# Refining a minibinder against a Bacillota topology modulation protein

The target is a topology modulation protein from Bacillota, possibly a single domain of it, and the starting design is a 66-residue minibinder. All structures and effects described here are model predictions, with no experimental testing behind them.

Target sequence: MAKMKDSGSEKAMKRIVVIGCSGSGKSTFSRKLQQLTGNPLHHLDKMYWLPDWELRSDAEQDRIQKELVKEENWIIDGNYQRSLPIRLERADTVFLFDYPRRVCLYRALKRIVSNRKRTRPDMGEGCPERFDWEFIKFIWNFNKNNRPGLIALLDQEPDGITVHHFRKPREAANYLRALNEQKEEAA

Starting design: EEEEFDDFDELFKEMKKVIKEFIEKPKENGELDDEDSRELMEYFYKILEGYKNDGDDDDDDDLLLD

This is the structural model for those sequences.
């Protein structure tokens, strides 16, 4: 897979959506998936937050996403449920991270604590604390506020999209291992 | 990298501080009363205790909470 040769045999996993409970596992999975597939990786959170801690408007988010999905190969990581249909129109693969709330909260707390230890006075200036609170609130309410809509949207996509529904961290790890073995056998 | 955590006990101590910090702020704003704040804190502490005791099979426990 050294640079994505022009091969139609790879169309089965070219446009990949990664969504689900926010924690520390989804982004790591996306990066490993990028390494294994060669597809460009886009984190919506990084694209939508401006340097002054302001979020781009819904209209700007949609415009960015509409341009992004025109490409033939991509991995887009991020929930942003309102605009998910834009991605699903072109996606061939979806990875849904549907871990128990307790797992996601534990991972979020661990991440917050670890980041606070590594945070230096240079950038750790106060602002992240408010984002930590909003992050935990998001995870706390995910099963109520976000999950039903995500499932409903995925159920409406009958053909052409493969959905991988991960309910346990082990399932995501097993998938990546199997994909890596498949890549080595094709070489 | 400065690694301050020697084991899970120290990590969980710091996590408890974060939990207290985030529950007290909504309580001060009137978004949580005292009883709700106490129940939330107990919920988070129960999560940490589950992981402190080897933390296997957490997906089964989550099904009971949802």
């Amino acid at each position: 897979m050294a640079k994505m040769k022009d091969s139609g045999s790879e169309k089965a996993m070219k446009r990949i959506v990664v969504i689900g409970c926010s924690g520390s596992g989804k982004s790591t999975f996306s990066r490993k998936l990028q390494q294994l597939t060669g597809n460009p990786l886009h984190h919506l959170d990084k694209m939508y937050w401006l340097p002054d801690w302001e979020l781009r408007s819904d209209a700007e988010q949609d415009r960015i996403q509409k341009e992004l999905v025109k490409e033939e190969n991509w991995i887009i990581d991020g929930n942003y449920q309102r605009s998910l249909p834009i991605r699903l129109e072109r996606a061939d693969t979806v990875f849904l991270f549907d871990y128990p709330r307790r797992v996601c909260l534990y991972r979020a707390l661990k991440r917050i604590v670890s980041n606070r230890k590594r945070t230096r006075p240079d950038m750790g200036e106060g602002c992240p604390e408010r984002f930590d609170w909003e992050f935990i609130k998001f995870i706390w309410n995910f099963n109520k506020n976000n999950r039903p809509g995500l499932i409903a949207l995925l159920d409406q996509e009958p053909d052409g999209i493969t959905v991988h529904h991960f309910r346990k961290p082990r399932e995501a790890a097993n998938y990546l291992r199997a994909l890596n073995e498949q890549k080595e056998e094709a070489a | 990298e400065e690694e301050e955590f020697d084991d899970f006990d120290e990590l969980f101590k710091e996590m408890k501080k974060v939990i207290k910090e985030f529950i007290e702020k909504p309580k001060e704003n009137g978004e949580l009363d005292d009883e709700d704040s106490r129940e939330l804190m107990e919920y988070f502490y129960k999560i940490l205790e589950g992981y402190k005791n080897d933390g296997d099979d957490d997906d089964d426990d989550d099904l009971l909470l949802d």

The binder lays two helices against a helical face of the target. From its first helix, Met15, Val18 and Ile19 cover the patch formed by target Tyr106, Leu109, Lys110, Ile112 and Val113, while Phe22 and Pro26 reach target Trp133. Binder Glu21 forms a salt bridge with target Arg116. From the second helix, Leu40, Tyr43 and Phe44 meet target Trp140, and Ile47, Leu48 and Tyr51 continue across target Arg102, Leu105 and Tyr106.

Each candidate is built from the current lead, the best design so far, and compared with it. Substitutions always refer to the binder.

## 1. Glu4Ser, Leu40Met and Asp62Glu

Together, these substitutions are predicted to stabilize the complex greatly, and the candidate becomes the current lead.

In the second helix, Met40 keeps leucine's contact with target Trp140 and also reaches Trp133, plausibly because its longer, flexible chain can span both rings. Binder Glu31 gains a hydrogen bond to that same Trp133, and binder Leu32 settles against it. Ser4 only grazes target Lys117, where glutamate had rested, and position 62 has no lasting contact either way. Better coverage of Trp133 is a reasonable explanation, though no single substitution can be credited.

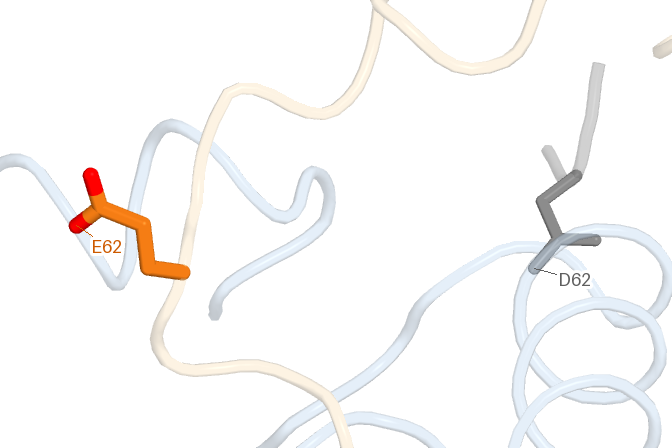
Asp62Glu, with the old binder laid onto the new pose and no target residue near enough to draw; close-ups show old side chains in gray, new ones in orange and target residues in blue. These views use one predicted model apiece and draw its polar contacts as dashes; the text follows the consensus of the predictions, so the two can differ.

## 2. Tyr51Leu, Asp56Ala and Asp61Asn

The predicted effect is strongly negative, so the current lead stays.

No reliable binding arrangement emerges, leaving only the old contacts to reason from. Binder Tyr51 lies against target Tyr106, while Asp56, in the following loop, hydrogen-bonds to that tyrosine and forms a salt bridge with target Lys110. Leucine lacks the aromatic face, and alanine can make neither polar interaction. Either loss could matter, whereas Asp61 has no stable contact to lose.

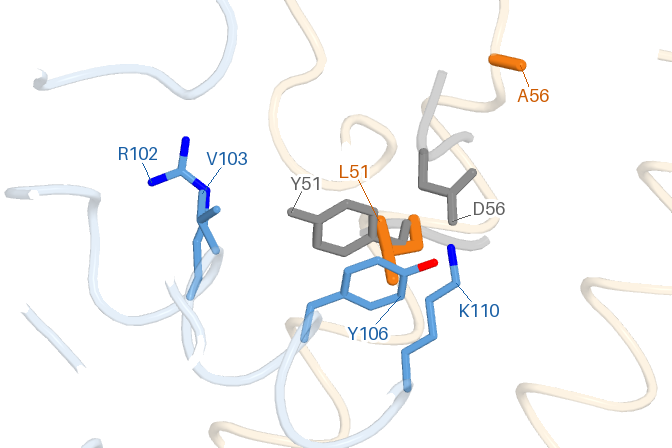
Tyr51Leu and Asp56Ala beside target Arg102, Val103, Tyr106 and Lys110.

## 3. Tyr51Gln and Asp59Met

This candidate scores far below the current lead and is set aside.

Its placement on the target is uncertain. Binder Asp59, in the third helix, makes no consistent contact, so suspicion falls on Tyr51. Neither glutamine nor leucine offers a ring to target Tyr106, although both were tried alongside other changes.

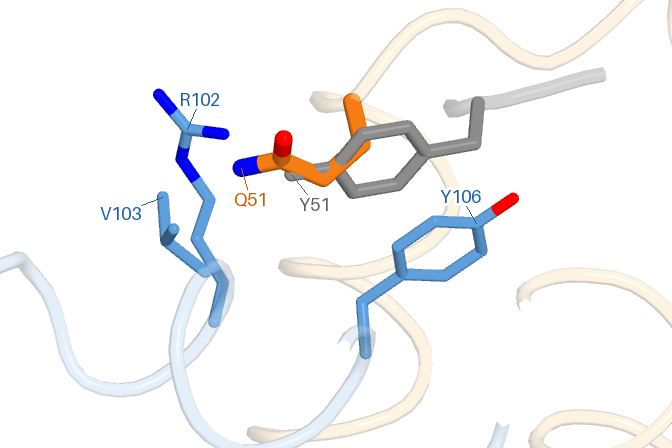
Tyr51Gln laid onto the earlier design's pose, near target Arg102, Val103 and Tyr106.

## 4. Met15Tyr, Asp59Trp and Asp60Tyr

The combination is computed to be highly unfavorable and is dropped.

The model cannot settle on a bound structure. Binder Met15 normally fits among target Tyr106, Leu109, Lys110 and Val113, a space that may suit a flexible chain better than a rigid ring. The other substitutions strip two negative charges from the third helix, including Asp60, which rests against target Arg170.

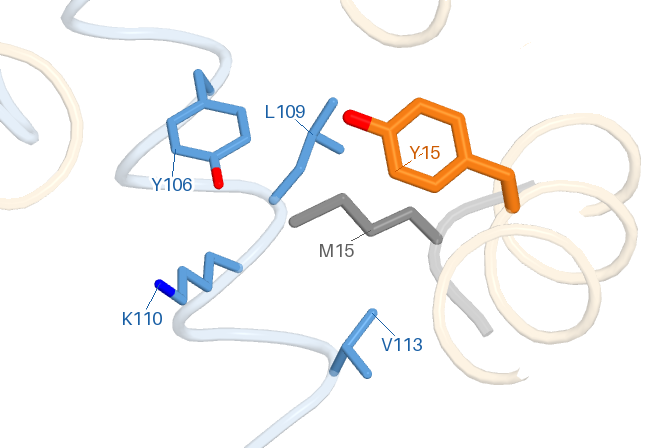
Met15Tyr among target Tyr106, Leu109, Lys110 and Val113.

## 5. Tyr43Asp and Asp60Gln

The pair comes out far behind in the prediction, and the current lead is unchanged.

Binder Tyr43 does two jobs, hydrogen-bonding to target Arg101 and covering Arg101, Leu105 and Trp140. Aspartate is much shorter and would bring a charge to largely nonpolar surroundings. However, the candidate has no dependable pose to inspect, and it also loses Asp60.

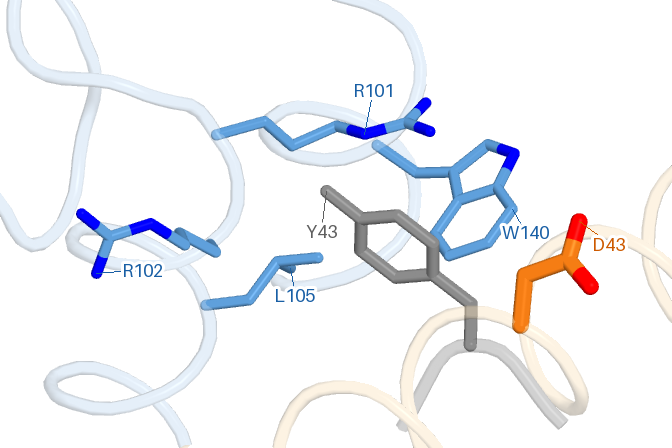
Tyr43Asp laid onto the earlier design's pose, with target Arg101, Arg102, Leu105 and Trp140.

## 6. Asp60Gly

This substitution is predicted to destabilize the complex severely and is not kept.

One change is enough here to leave the binding arrangement unresolved. Glycine removes the side chain that touches target Arg170, and it tends to loosen helices. Since the candidates with tyrosine and glutamine here also fared poorly, the common factor may be lost negative charge near a basic surface. It also means that their accompanying substitutions cannot be blamed with confidence.

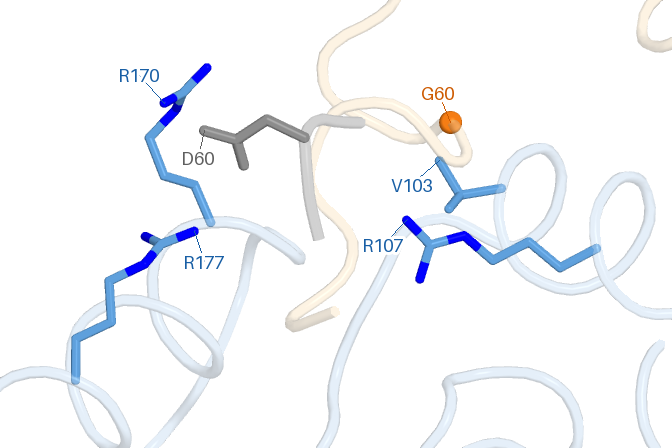
Asp60Gly laid onto the earlier design's pose, near target Val103, Arg107, Arg170 and Arg177.

## 7. Ile47Ser, Leu65Lys and Asp66Glu

The candidate scores well below the current lead, a large drop that rules it out.

No trustworthy complex is obtained. Binder Ile47 sits against target Arg102, Leu105 and Tyr106, and small, polar serine would probably leave a gap. In the tail, Leu65 has no regular partner, while Asp66 forms a salt bridge with target Arg31. Glutamate preserves that charge, making Ile47Ser the likelier cause, though it is not isolated.

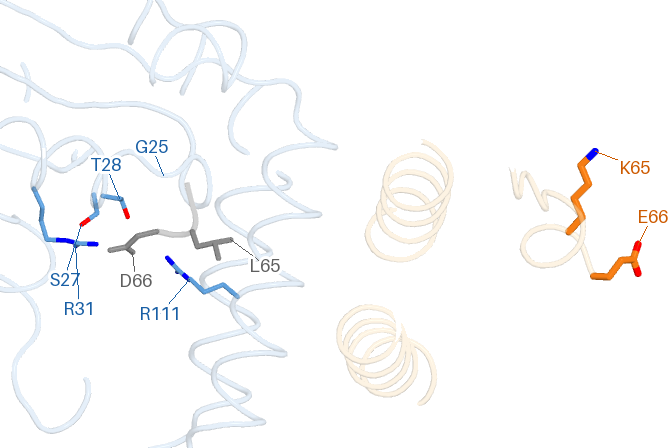
Asp66Glu and Leu65Lys laid onto the earlier design's pose, near target Thr28, Arg31 and Arg111.

## 8. Ser4Arg, Leu32Ala and Asp66Ile

These substitutions have a large negative predicted effect and are discarded.

Again the binder finds no convincing position. Alanine would shrink the cover that binder Leu32 gives target Trp133, and isoleucine cannot pair with target Arg31. Arg4 could also bring positive charge close to target Lys117. Any of these might contribute.

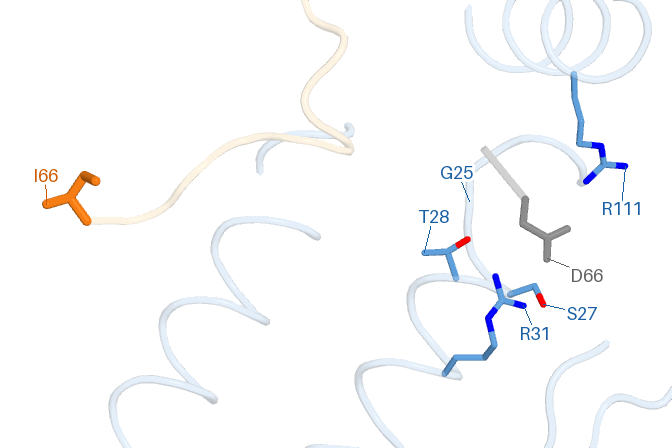
Asp66Ile laid onto the earlier design's pose, near target Thr28, Arg31 and Arg111.

## 9. Glu1Arg and Asp61Met

The prediction is essentially unchanged, so the current lead is retained.

Position 1 stays clear of the target despite its reversed charge. The pose shifts, with binder Met61 brushing target Arg102 and binder Leu65 coming to rest on it, for no net benefit. Asp61 thus appears replaceable, which points toward Tyr51Leu or Asp56Ala as the trouble in candidate 2.

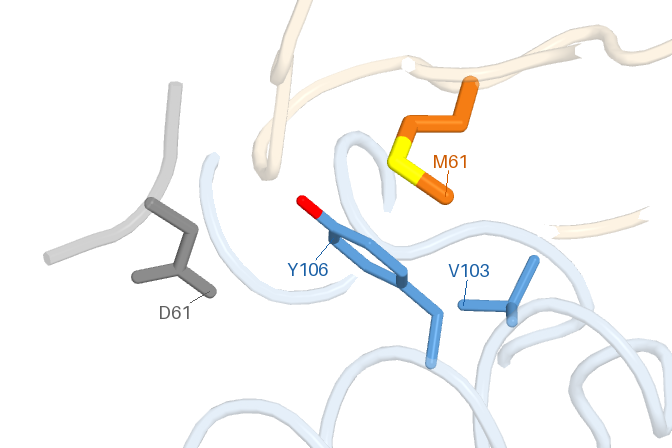
Asp61Met, with the old binder laid onto the new pose, near target Val103 and Tyr106.

## 10. Leu11Phe

Phenylalanine is computed to be strongly unfavorable here, and leucine stays.

In the first helix, Leu11 only skims target Tyr106, Lys110 and Val113. Phe11 presses more firmly on Lys110 and Val113, but the binder shifts. The ring may push the helix out of a better overall fit, so closer local contact need not improve a design.

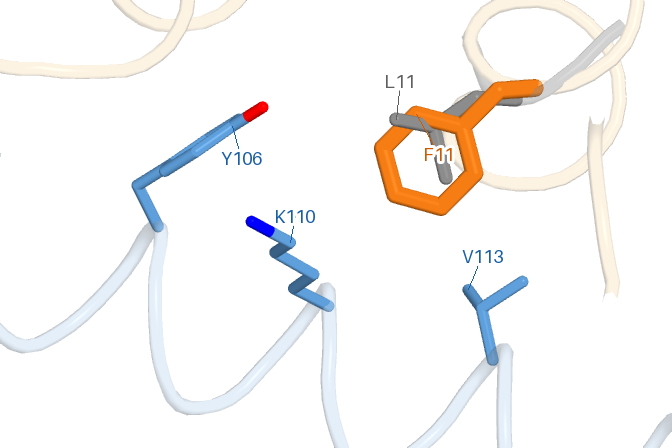
Leu11Phe beside target Tyr106, Lys110 and Val113.

## 11. Asp36Gln

This candidate comes out clearly ahead in the prediction and becomes the current lead.

Neither side chain at this second-helix position holds a contact with the target, although binder Glu31 now lies against target Trp133. The contacts do not fully explain the gain. Glutamine may act indirectly, favoring the helix or easing repulsion in a very acidic stretch of the binder.

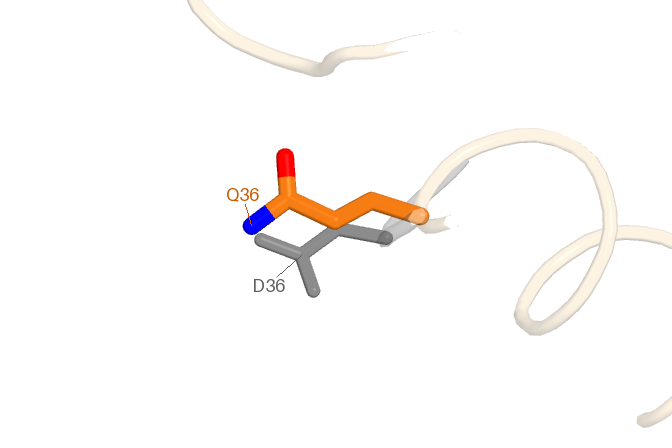
Asp36Gln, with no target residue close enough to be drawn.

## 12. Met15Ala and Glu21Arg

The predicted effect is plainly negative, and neither substitution is carried forward.

Binder Arg21 trades the salt bridge with target Arg116 for one with Glu129, removing a like-charge pairing. Meanwhile, Ala15 gives up methionine's contacts with target Tyr106, Leu109 and Lys110 and only just reaches Val113. The pose shifts, drawing binder Leu11 onto Tyr106 and Lys110 and taking binder Phe22 off target Ile112. Lost packing probably outweighs any electrostatic benefit, but the effects cannot be separated.

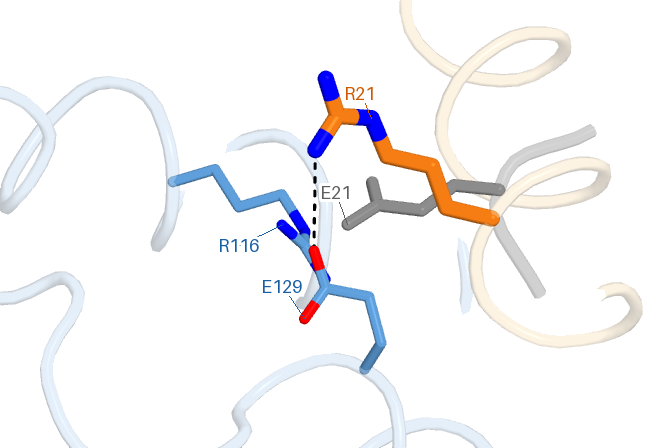
Glu21Arg with target Arg116 and Glu129.

## 13. Glu1Asn and Phe22Leu

The pair is predicted to stabilize the complex appreciably, making this candidate the current lead.

Position 1 still has no lasting partner. Binder Leu22 keeps phenylalanine's contacts with target Asp132 and Trp133 but loses those with Leu109, Ile112 and Ile136. In the third helix, Asp60 regains contact with target Arg170, and Asp61 forms a salt bridge with target Arg107. A smaller residue at 22 might let the binder seat better, though Asn1 may share the credit.

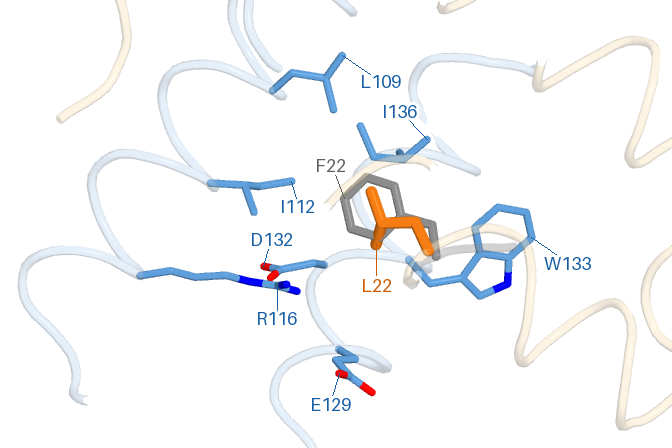
Phe22Leu among target Leu109, Ile112, Asp132, Trp133 and Ile136.

## 14. Ser4Asp

The substitution is computed to be roughly neutral and is not adopted.

Neither residue engages the target consistently. Far along the binder, Asp60, Asp61 and Leu63 lose their contacts with target Arg170, Arg107 and Ala173, respectively. These particular contacts seem able to come and go at little cost, so Asp60's earlier importance may reflect charge or local structure more than one fixed pairing.

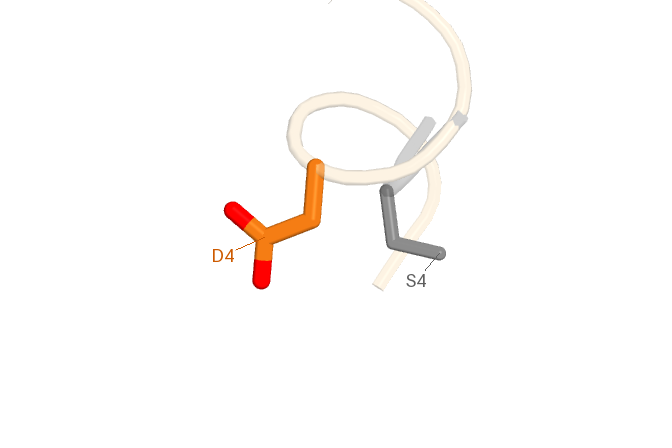
Ser4Asp, with no target residue within drawing range.

## 15. Ser4Asp and Leu32Ile

This candidate scores about level with the current lead, which stays in place.

Asp4 again makes no lasting contact, and binder Ile32 covers target Trp133 as leucine did, suggesting that a similarly sized nonpolar residue suffices. As the pose shifts, binder Val18 reaches target Leu109, and binder Glu21 moves away from the like charge of target Glu129. Binder Asp61 loses its salt bridge to target Arg107, and Leu64 its backbone hydrogen bond to target Thr28.

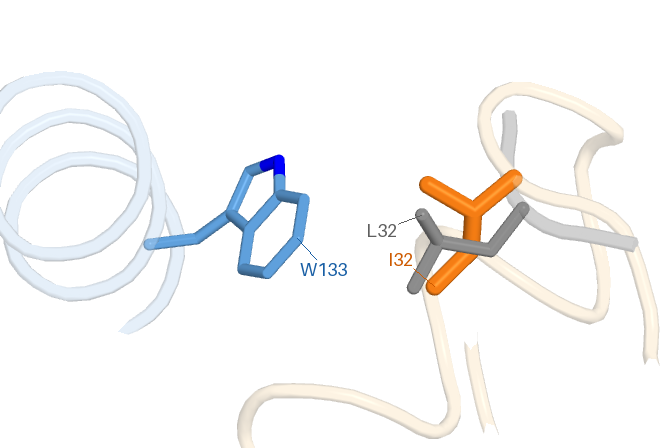
Leu32Ile against target Trp133.

## The resulting design

The best design is candidate 13, which carries Glu1Asn, Glu4Ser, Phe22Leu, Asp36Gln, Leu40Met and Asp62Glu. It scores far above the starting design, and its interface is predicted with confidence.

Final sequence: NEESFDDFDELFKEMKKVIKELIEKPKENGELDDEQSREMMEYFYKILEGYKNDGDDDDDDELLLD

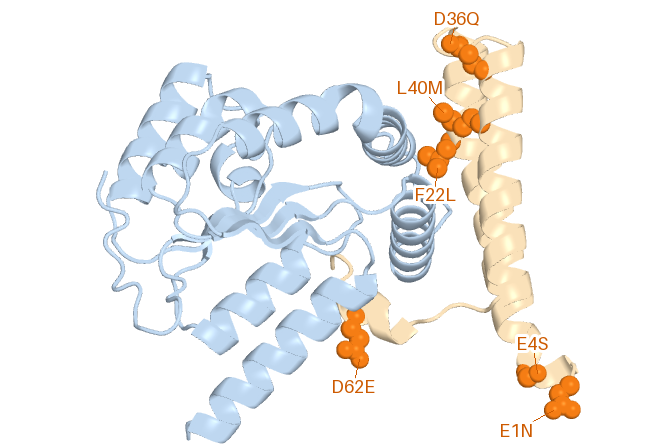
The whole final complex, with the target in pale blue, the binder in pale orange and side chains that differ from the start as orange spheres.

## What this target wants from a binder

The predictions favor a closely fitted nonpolar core. Binder Met15, Val18, Ile19, Phe44, Ile47 and Leu48 cover the target helix bearing Leu105, Tyr106, Leu109 and Val113. Tyrosines at binder positions 43 and 51 appear well suited to target Arg101 and Tyr106, though neither was changed alone. Around target Trp133, the favored designs use medium-sized nonpolar side chains: leucine at 22, leucine or isoleucine at 32, and methionine at 40, which also reaches Trp140.

At the basic rim, the modelled complex uses acidic binder residues: Glu21 for target Arg116, Glu31 for Arg130 and Lys137, Asp56 and Asp58 for Lys110, and Asp60 near Arg170. Binder positions 1, 4 and 61 appear more tolerant, and glutamine is favored over aspartate at 36, away from the interface.

The clearest substitutions to avoid are Leu11Phe and Asp60Gly, each predicted to be very costly alone. Evidence from combined changes also argues against making Met15 much larger or smaller, or putting small polar residues in place of Tyr43 and Ile47.